Designing an antibody Fv against a Pseudomonas DUF2591 domain-containing protein

An aspartate in a loop is the landmark of this site on the target, a DUF2591 domain-containing protein from Pseudomonas. All three heavy-chain CDRs of the starting antibody converge on it. Every structure and binding effect described here is a computational prediction, not a measurement.

Target sequence: MIELETAALEGEPLGWAVGIALGLHLEVAPPEYGNCWRTFARYRYIATERIARYNPHEDWALGGPVSEMLELSTGPAEWDRDGKCVLRRAQAKGTDVCFEHASQLVASMRAVVYARLGRTVLVPKELC

Starting Fv: VH: QVQLQQSGPELVKPGVSVKISCKASGYTFINYPMYWVKQRPGQGLEWIGWINIYLGTTKYNEKFKGKATLTADTSSSTASMQLSSLTSEDSAVYFCARSQDFAGDYWGQGTSVTVSS VL: DIVLTQSPASLAVSLGQRATISCRASESLTDNGKISLNWYQQKPGQPPKLLIYRASNLESGIPARFSGSGSRTDFTLTINPVEADDVATYYCQQTLKFPFTFGSGTKLEIK

Computed backbone of the complex, before any changes:
Amino acid sequence: MIELETAALEGEPLGWAVGIALGLHLEVAPPEYGNCWRTFARYRYIATERIARYNPHEDWALGGPVSEMLELSTGPAEWDRDGKCVLRRAQAKGTDVCFEHASQLVASMRAVVYARLGRTVLVPKELC
Amino acid sequence: QVQLQQSGPELVKPGVSVKISCKASGYTFINYPMYWVKQRPGQGLEWIGWINIYLGTTKYNEKFKGKATLTADTSSSTASMQLSSLTSEDSAVYFCARSQDFAGDYWGQGTSVTVSS
Amino acid sequence: DIVLTQSPASLAVSLGQRATISCRASESLTDNGKISLNWYQQKPGQPPKLLIYRASNLESGIPARFSGSGSRTDFTLTINPVEADDVATYYCQQTLKFPFTFGSGTKLEIK
């Protein structure tokens, strides 16, 4: 496990941190078939288990509900000279700091991690 | 690195207003709130209020409503506090501080305001 | 407003010994597992310096001889061992509820 700054999280470390912030049971899978180490969530039911890829930092179906649950303030923030949005920001209700990234989902997931886990988080070394 | 540079000392007469500035560098100004603290000579610390620059909102200690007005200018990365209708009770050192986890993690050097008749 | 009561108001400690500073809050500072109590050091003519955030987290660049503990209403800053550079006034601060209030301070001196 290594300690990372929430404001700098991206990729698999960010996805892991979000899952921890939500209290999910997380597992990391070793590299196979060209893939790097990746995060999976284990969901347990009375008679069965489901294991699924956990990448809320890049999958709106995963990150969108989390963003709504924490009542994030989100949106575009900066534009280039051609009018294209190049930066987005997010801040969770009840927190003081906002987070930025070119991807709205990344900015939003950083805000989620900050709200639940604070300014730093422990992440498996393998994901880095 | 992160630096908060405050404007210089003020010597003023009762009844006027003064504006203290706090210029931020070394970080993304809009992402962190700024709050302000008063310290009278030989006394403790008194929280005045804060400005959330991203959301454009302010919150004040009731003791300072009508006395202090907090603003921020993102183009110059400068937060400001105006103190109005000054009295001798307003003579103090005033600090700006960057908020993280609602704590002041970086502080300006302080601005002395002296109100004399 | 949440009142923070620090004790003692002043404290004299020999070099190399342990200093213990107390902060008691008028209501619990623990909410959903988060503790909203910070510690600052202030030397004359200087701004406050953050030592500990959220009761027990050491701020980056602060020596490990500073530590914080406590929960709910009772909090402690411990300096062990005390060094000459630790002569200062120490303040607790709550950030649970507006306005964010400070304790009255504890002045640390070397015997």

Binder residues carry H: for the heavy chain or L: for the light chain, and target residues have no prefix. Numbering is sequential along each chain and follows no antibody scheme.

At the outset, that aspartate, Asp96, is surrounded by H:Pro33, H:Trp50, H:Ser99, H:Asp101 and H:Phe102. H:Tyr54 rests on the target's strands, and L:Glu59 forms a salt bridge with Arg119. Each variant is made from, and compared with, the best design so far, called the parent sequence.

1. After H:N31V/H:Y54S, the predicted affinity for the target is much lower. In the parent sequence, H:Asn31 of CDR-H1 hydrogen-bonds to Arg89 and pairs backbone to backbone with Cys98. H:Tyr54 of CDR-H2 hydrogen-bonds to Ser73 and lies against Arg89, Gln91 and Cys98. The variant cannot be placed reliably on the target. Valine lacks the amide and serine the ring, and either loss could be responsible.

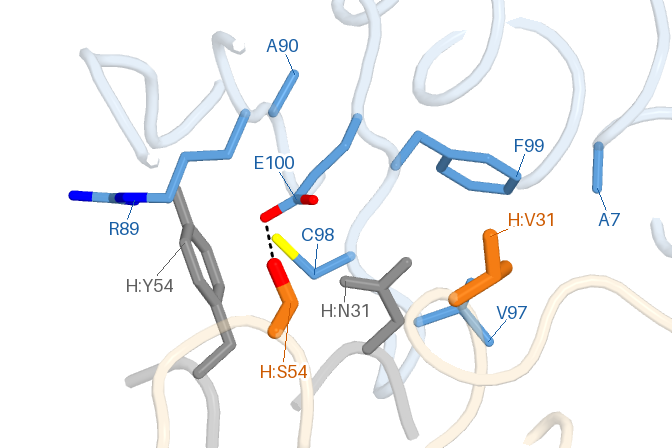
H:N31V/H:Y54S near Arg89, Val97, Cys98 and Glu100, with old side chains gray, new ones orange and target residues blue. These views use one predicted model apiece and draw its polar contacts as dashes; some don't hold up in repeat predictions, and the text doesn't count them.

2. Versus the parent sequence, the H:Y54W/H:S99R variant is predicted to be by far the weaker binder. No dependable bound structure emerges. H:Ser99 of CDR-H3 normally hydrogen-bonds to Asp96, and arginine, despite its complementary charge, may be too long for that space. The ring at H:54 grows at the same time, so this pair alone cannot settle the cause.

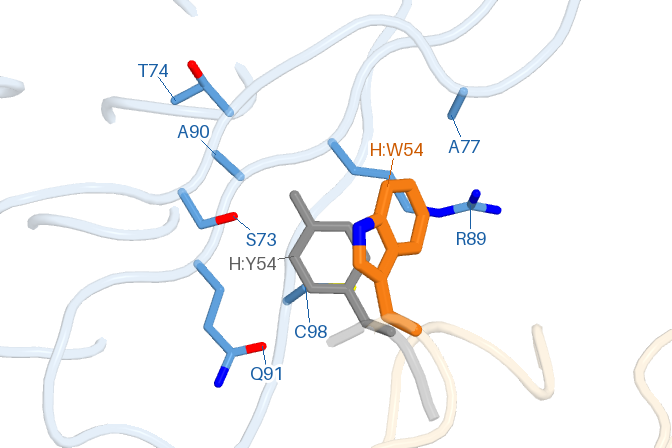
H:Y54W laid onto the parent sequence's pose, beside target residues Ser73, Arg89, Gln91 and Cys98.

3. For H:S99T, computed binding holds about level. Threonine keeps a hydroxyl and the hydrogen bond to Asp96, while elsewhere H:Ile30 loses its contact with Arg89. The extra methyl group seems to be tolerated without adding anything, and serine stays.

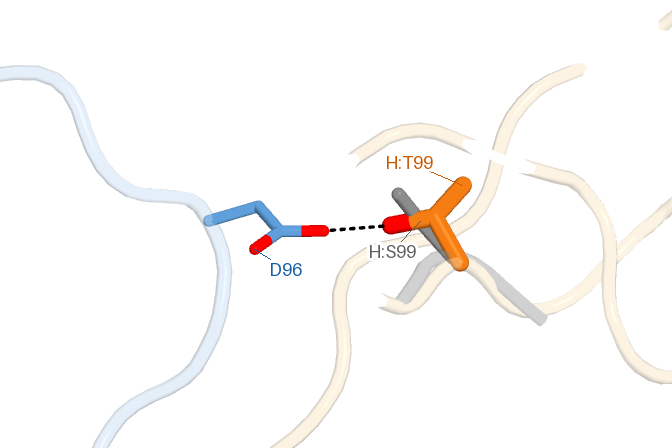
H:S99T beside the target's Asp96.

4. The mutation is H:F102T, and predicted affinity worsens sharply. H:Phe102 of CDR-H3 covers the loop formed by Gly94, Thr95 and Asp96, and its backbone hydrogen-bonds to Asp96. With threonine, the binding mode becomes uncertain. A small polar side chain probably cannot replace the ring's broad surface, which may also hold the backbone in position.

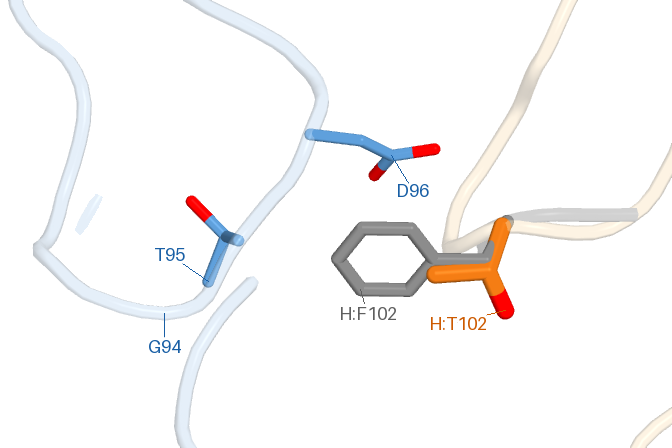
H:F102T laid onto the parent sequence's pose, with the target's Gly94, Thr95 and Asp96.

5. Per the model, H:S99Y probably lowers affinity a great deal. Tyrosine has a hydroxyl, as serine does, but carries it at the far end of a rigid ring, and no convincing complex is found. Since threonine is accepted, the likely lesson is that H:99 must reach Asp96 with a short side chain.

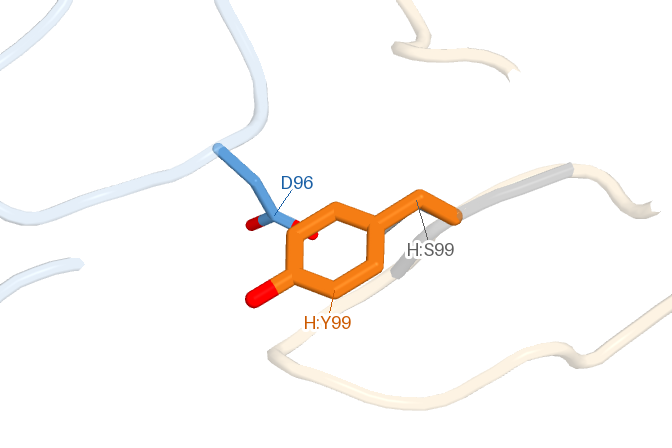
H:S99Y laid onto the parent sequence's pose, next to the target's Asp96.

6. With H:Y54L, the binder's modelled hold on the target loosens. Leucine is hydrophobic but offers neither tyrosine's hydroxyl nor its flat face. The variant's placement is too uncertain to show new contacts, but a plausible inference is that Arg89, Gln91 and Cys98 are better covered by an aromatic ring.

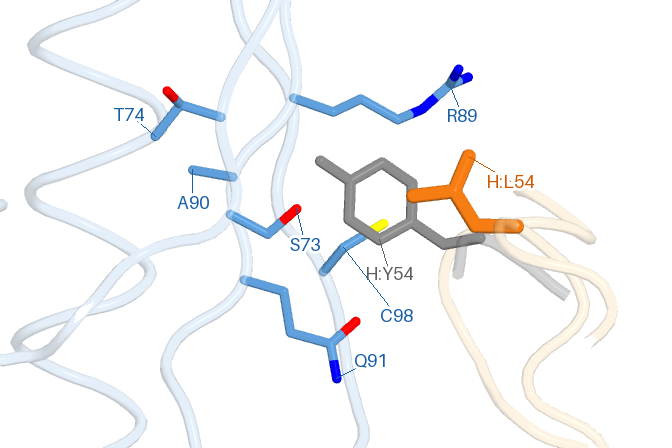
H:Y54L laid onto the parent sequence's pose, among target residues Ser73, Arg89, Gln91 and Cys98.

7. After H:T28S/H:Y54W, the predicted affinity is higher. Tryptophan gives up the hydrogen bonds to Ser73 but spreads over Ser73, Thr74 and Ala90 as well as Arg89, Gln91 and Cys98. Nearby, H:Asn52 gains a hydrogen bond to Gln91. In CDR-H1, H:Thr28 only grazes Arg89 and Glu100, and serine grazes just the latter. The larger ring is the likelier cause, though neither mutation is tested alone. Both are carried forward, and the result casts suspicion on H:S99R in variant 2.

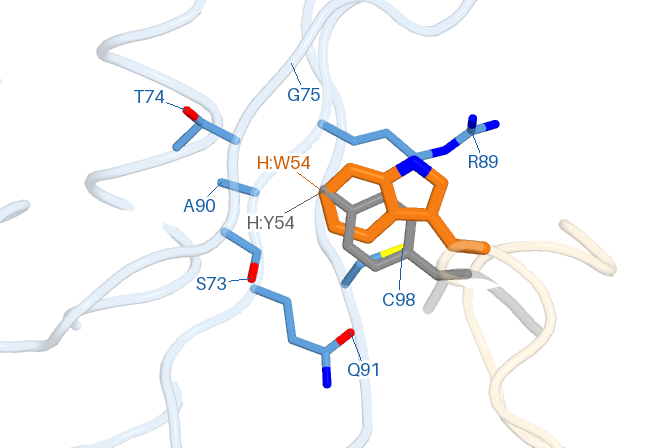
H:Y54W with target residues Ser73, Thr74, Arg89, Ala90, Gln91 and Cys98.

8. Versus the parent sequence, the H:Y32F variant is expected to bind about equally well. Either ring at this CDR-H1 position leans on Val97, a nonpolar contact that appears to have no use for the hydroxyl. Tyrosine is retained.

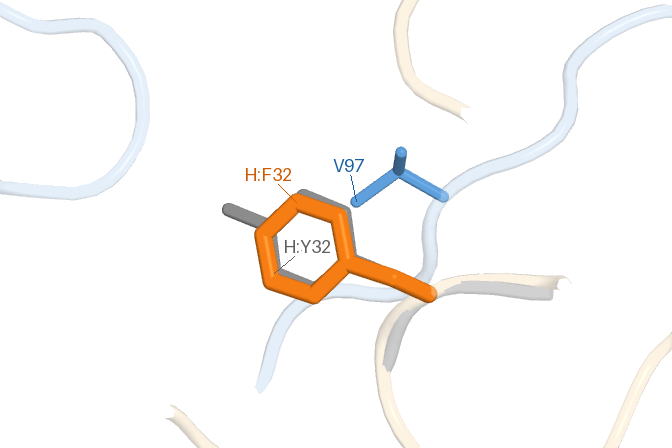
H:Y32F beside the target's Val97.

9. For H:P33S, computed binding improves. Proline in CDR-H1 touches Asp96 but has no backbone NH to donate. Serine keeps the contact and hydrogen-bonds to the backbone of Asp96 through both its own backbone and its side chain. H:Ser99 also settles against Asp96, and L:Arg54 bonds to the backbone of Leu117. These gains apparently outweigh the losses at H:Asp101, which gives up a side-chain hydrogen bond to Tyr114 and a salt bridge with Arg119. The mutation joins the parent sequence.

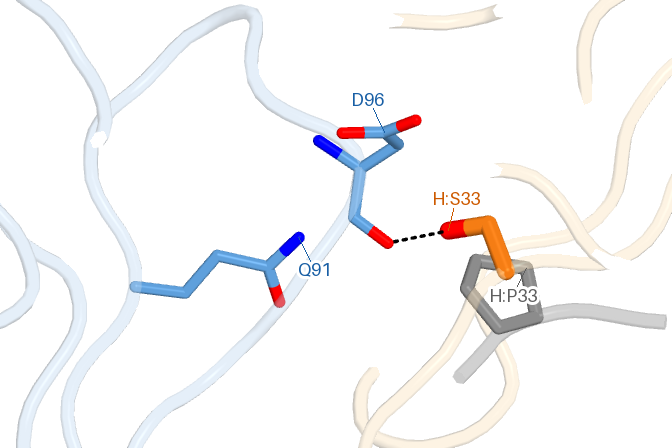
H:P33S with the target's Gln91 and Asp96.

10. The mutations are H:N52F/H:D101Y, and predicted affinity falls steeply. In the parent sequence, H:Asn52 of CDR-H2 hydrogen-bonds to Gln91, while H:Asp101 of CDR-H3 rests against Tyr114 and bonds through its backbone to Asp96 and Tyr114. The variant has no trustworthy bound arrangement. Replacing two small polar residues with rings may crowd the interface, but their effects cannot be separated.

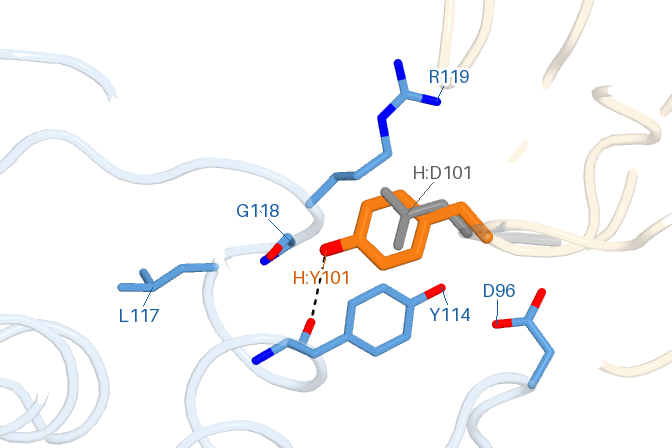
H:D101Y among target residues Asp96, Tyr114, Leu117, Gly118 and Arg119.

11. Per the model, H:R54 is not involved here: L:R54L probably leaves affinity about the same. The arginine, in CDR-L2, hydrogen-bonds to the backbone of Leu117, whereas leucine makes no lasting contact with the target. That bond therefore seems to contribute little, perhaps because water can replace it. The parent sequence keeps arginine.

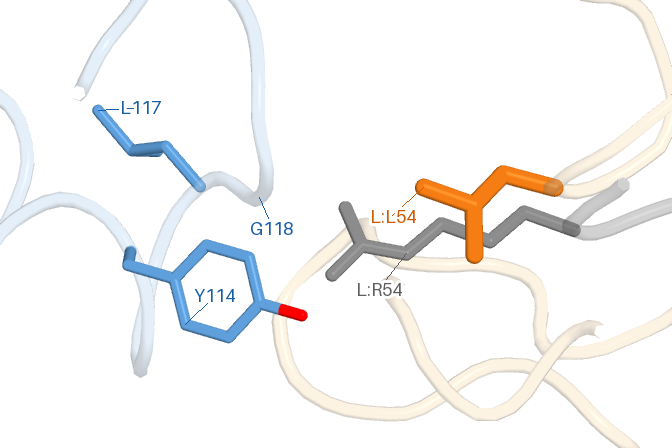
L:R54L near the target's Tyr114, Leu117 and Gly118.

12. With H:N52S/H:S99D, the binder's modelled hold loosens greatly. Serine at H:52 only brushes Gln91, losing the hydrogen bond. Aspartate at H:99 still touches Asp96, but sets a negative charge beside it where a hydrogen-bond donor used to be. H:Asp101 gains contact with Arg119. Repulsion between the carboxylates is a likely explanation, although the lost bond to Gln91 may share the blame.

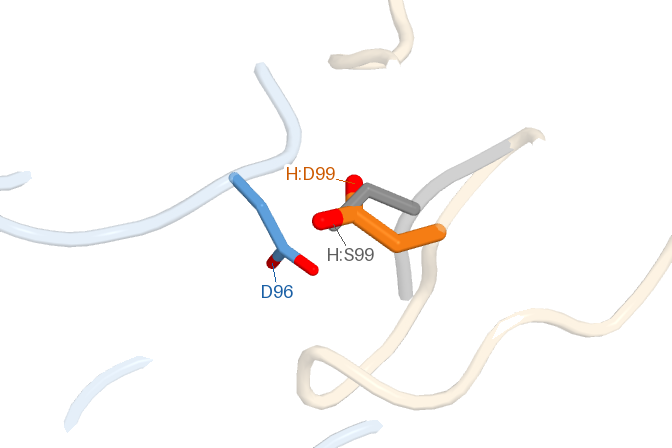
H:S99D beside the target's Asp96.

13. After H:W50L, the predicted affinity is higher. H:Trp50 of CDR-H2 lies against Asp96, while leucine has no persistent contact with the target. Elsewhere, H:Asp101 comes to rest on Arg119. The contacts do not readily explain the gain, though removing bulk may let the neighboring loops seat better. Leucine is carried forward.

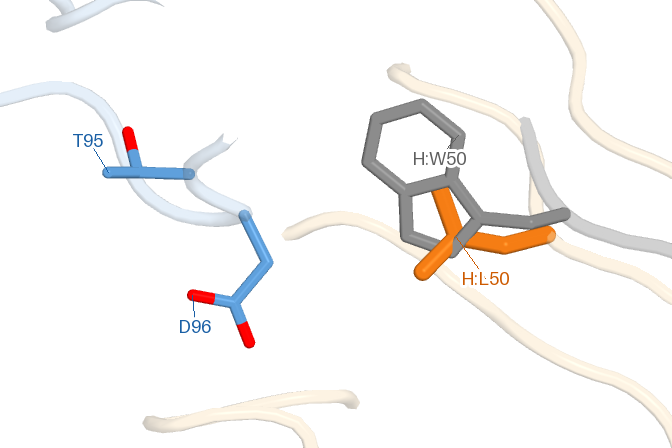
H:W50L with the target's Thr95 and Asp96.

14. Versus the parent sequence, the H:D101E variant is predicted to be the stronger binder. Both acids bond through their backbone to Asp96 and Tyr114, touch Tyr114, Gly118 and Arg119, and hydrogen-bond to the backbone of Arg119. The differences lie in the light chain, where L:Lys34 gains a bond to the backbone of Ala115 and L:Arg54 loses its bond to Leu117. The local contacts leave the gain unexplained, but glutamate's extra reach may ease their geometry. The mutation is kept.

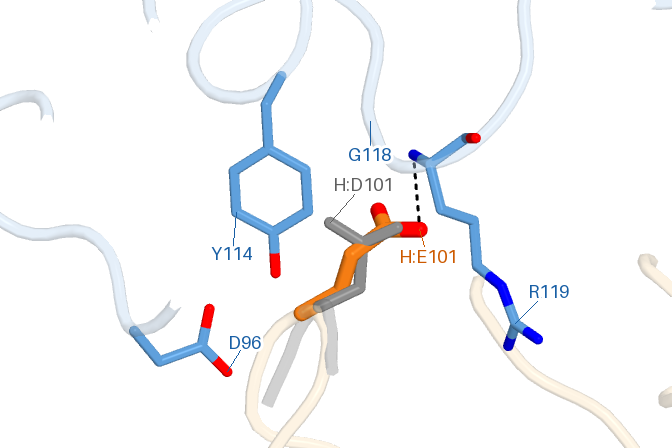
H:D101E among target residues Asp96, Tyr114, Gly118 and Arg119.

15. For L:R54K, computed binding is essentially unchanged. Arginine now only skims Leu117 and Thr120, and lysine, with the same charge, skims Leu117 and Gly118. The bond from L:Lys34 to Ala115 disappears at no evident cost. As with leucine, the position appears peripheral, and arginine stays.

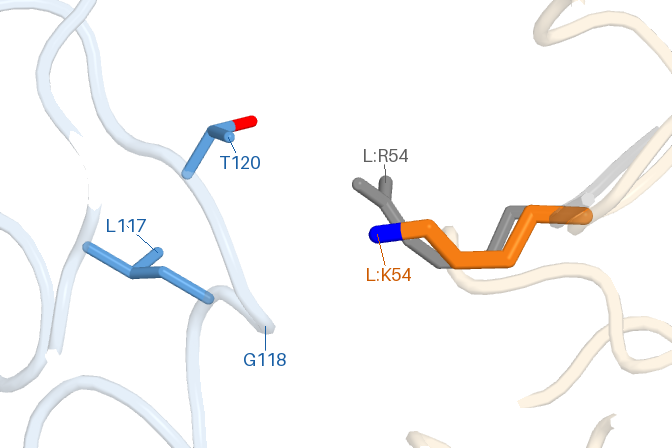
L:R54K near the target's Leu117, Gly118 and Thr120.

The best design overall is variant 14, which carries H:T28S/H:P33S/H:W50L/H:Y54W/H:D101E. It is predicted to bind far better than the starting Fv, and its interface is modelled with confidence.

Final Fv: VH: QVQLQQSGPELVKPGVSVKISCKASGYSFINYSMYWVKQRPGQGLEWIGLINIWLGTTKYNEKFKGKATLTADTSSSTASMQLSSLTSEDSAVYFCARSQEFAGDYWGQGTSVTVSS VL: DIVLTQSPASLAVSLGQRATISCRASESLTDNGKISLNWYQQKPGQPPKLLIYRASNLESGIPARFSGSGSRTDFTLTINPVEADDVATYYCQQTLKFPFTFGSGTKLEIK

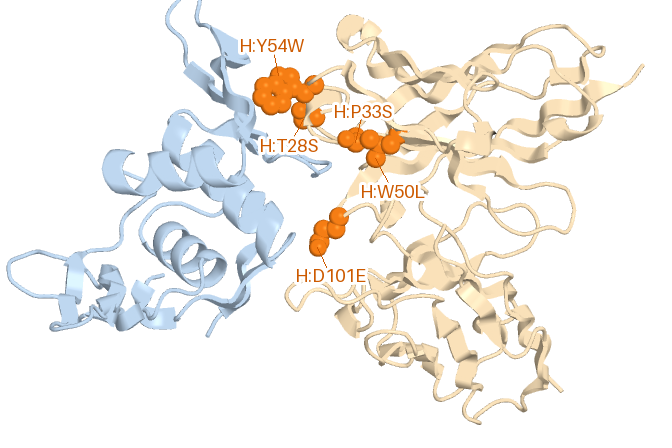
The whole final complex, with the target pale blue, the binder pale orange and the side chains that differ from the start as orange spheres.

The predictions favor a binder that surrounds Asp96 with hydrogen bonds from small side chains and backbone. That means serine at H:33, serine or threonine at H:99, and the backbone of H:100 to H:102, with phenylalanine at H:102 covering the target's loop. At H:50, leucine is preferred to the bulkier tryptophan.

Two flanking patches complete the site. The strands around Arg89 and Gln91 favor a broad aromatic ring at H:54, accompanied in the best design by H:Asn52 bonding to Gln91 and H:Asn31 pairing with the backbone of Cys98. The stretch from Tyr114 to Arg119 favors glutamate at H:101, with L:Tyr53 and L:Glu59 also meeting Arg119. There is latitude at L:54, and H:32 takes tyrosine or phenylalanine.

The predictions argue against bulk or negative charge at H:99 and against trading the rings at H:54 and H:102 for smaller side chains. Introducing rings at H:52 and H:101 together is also best avoided.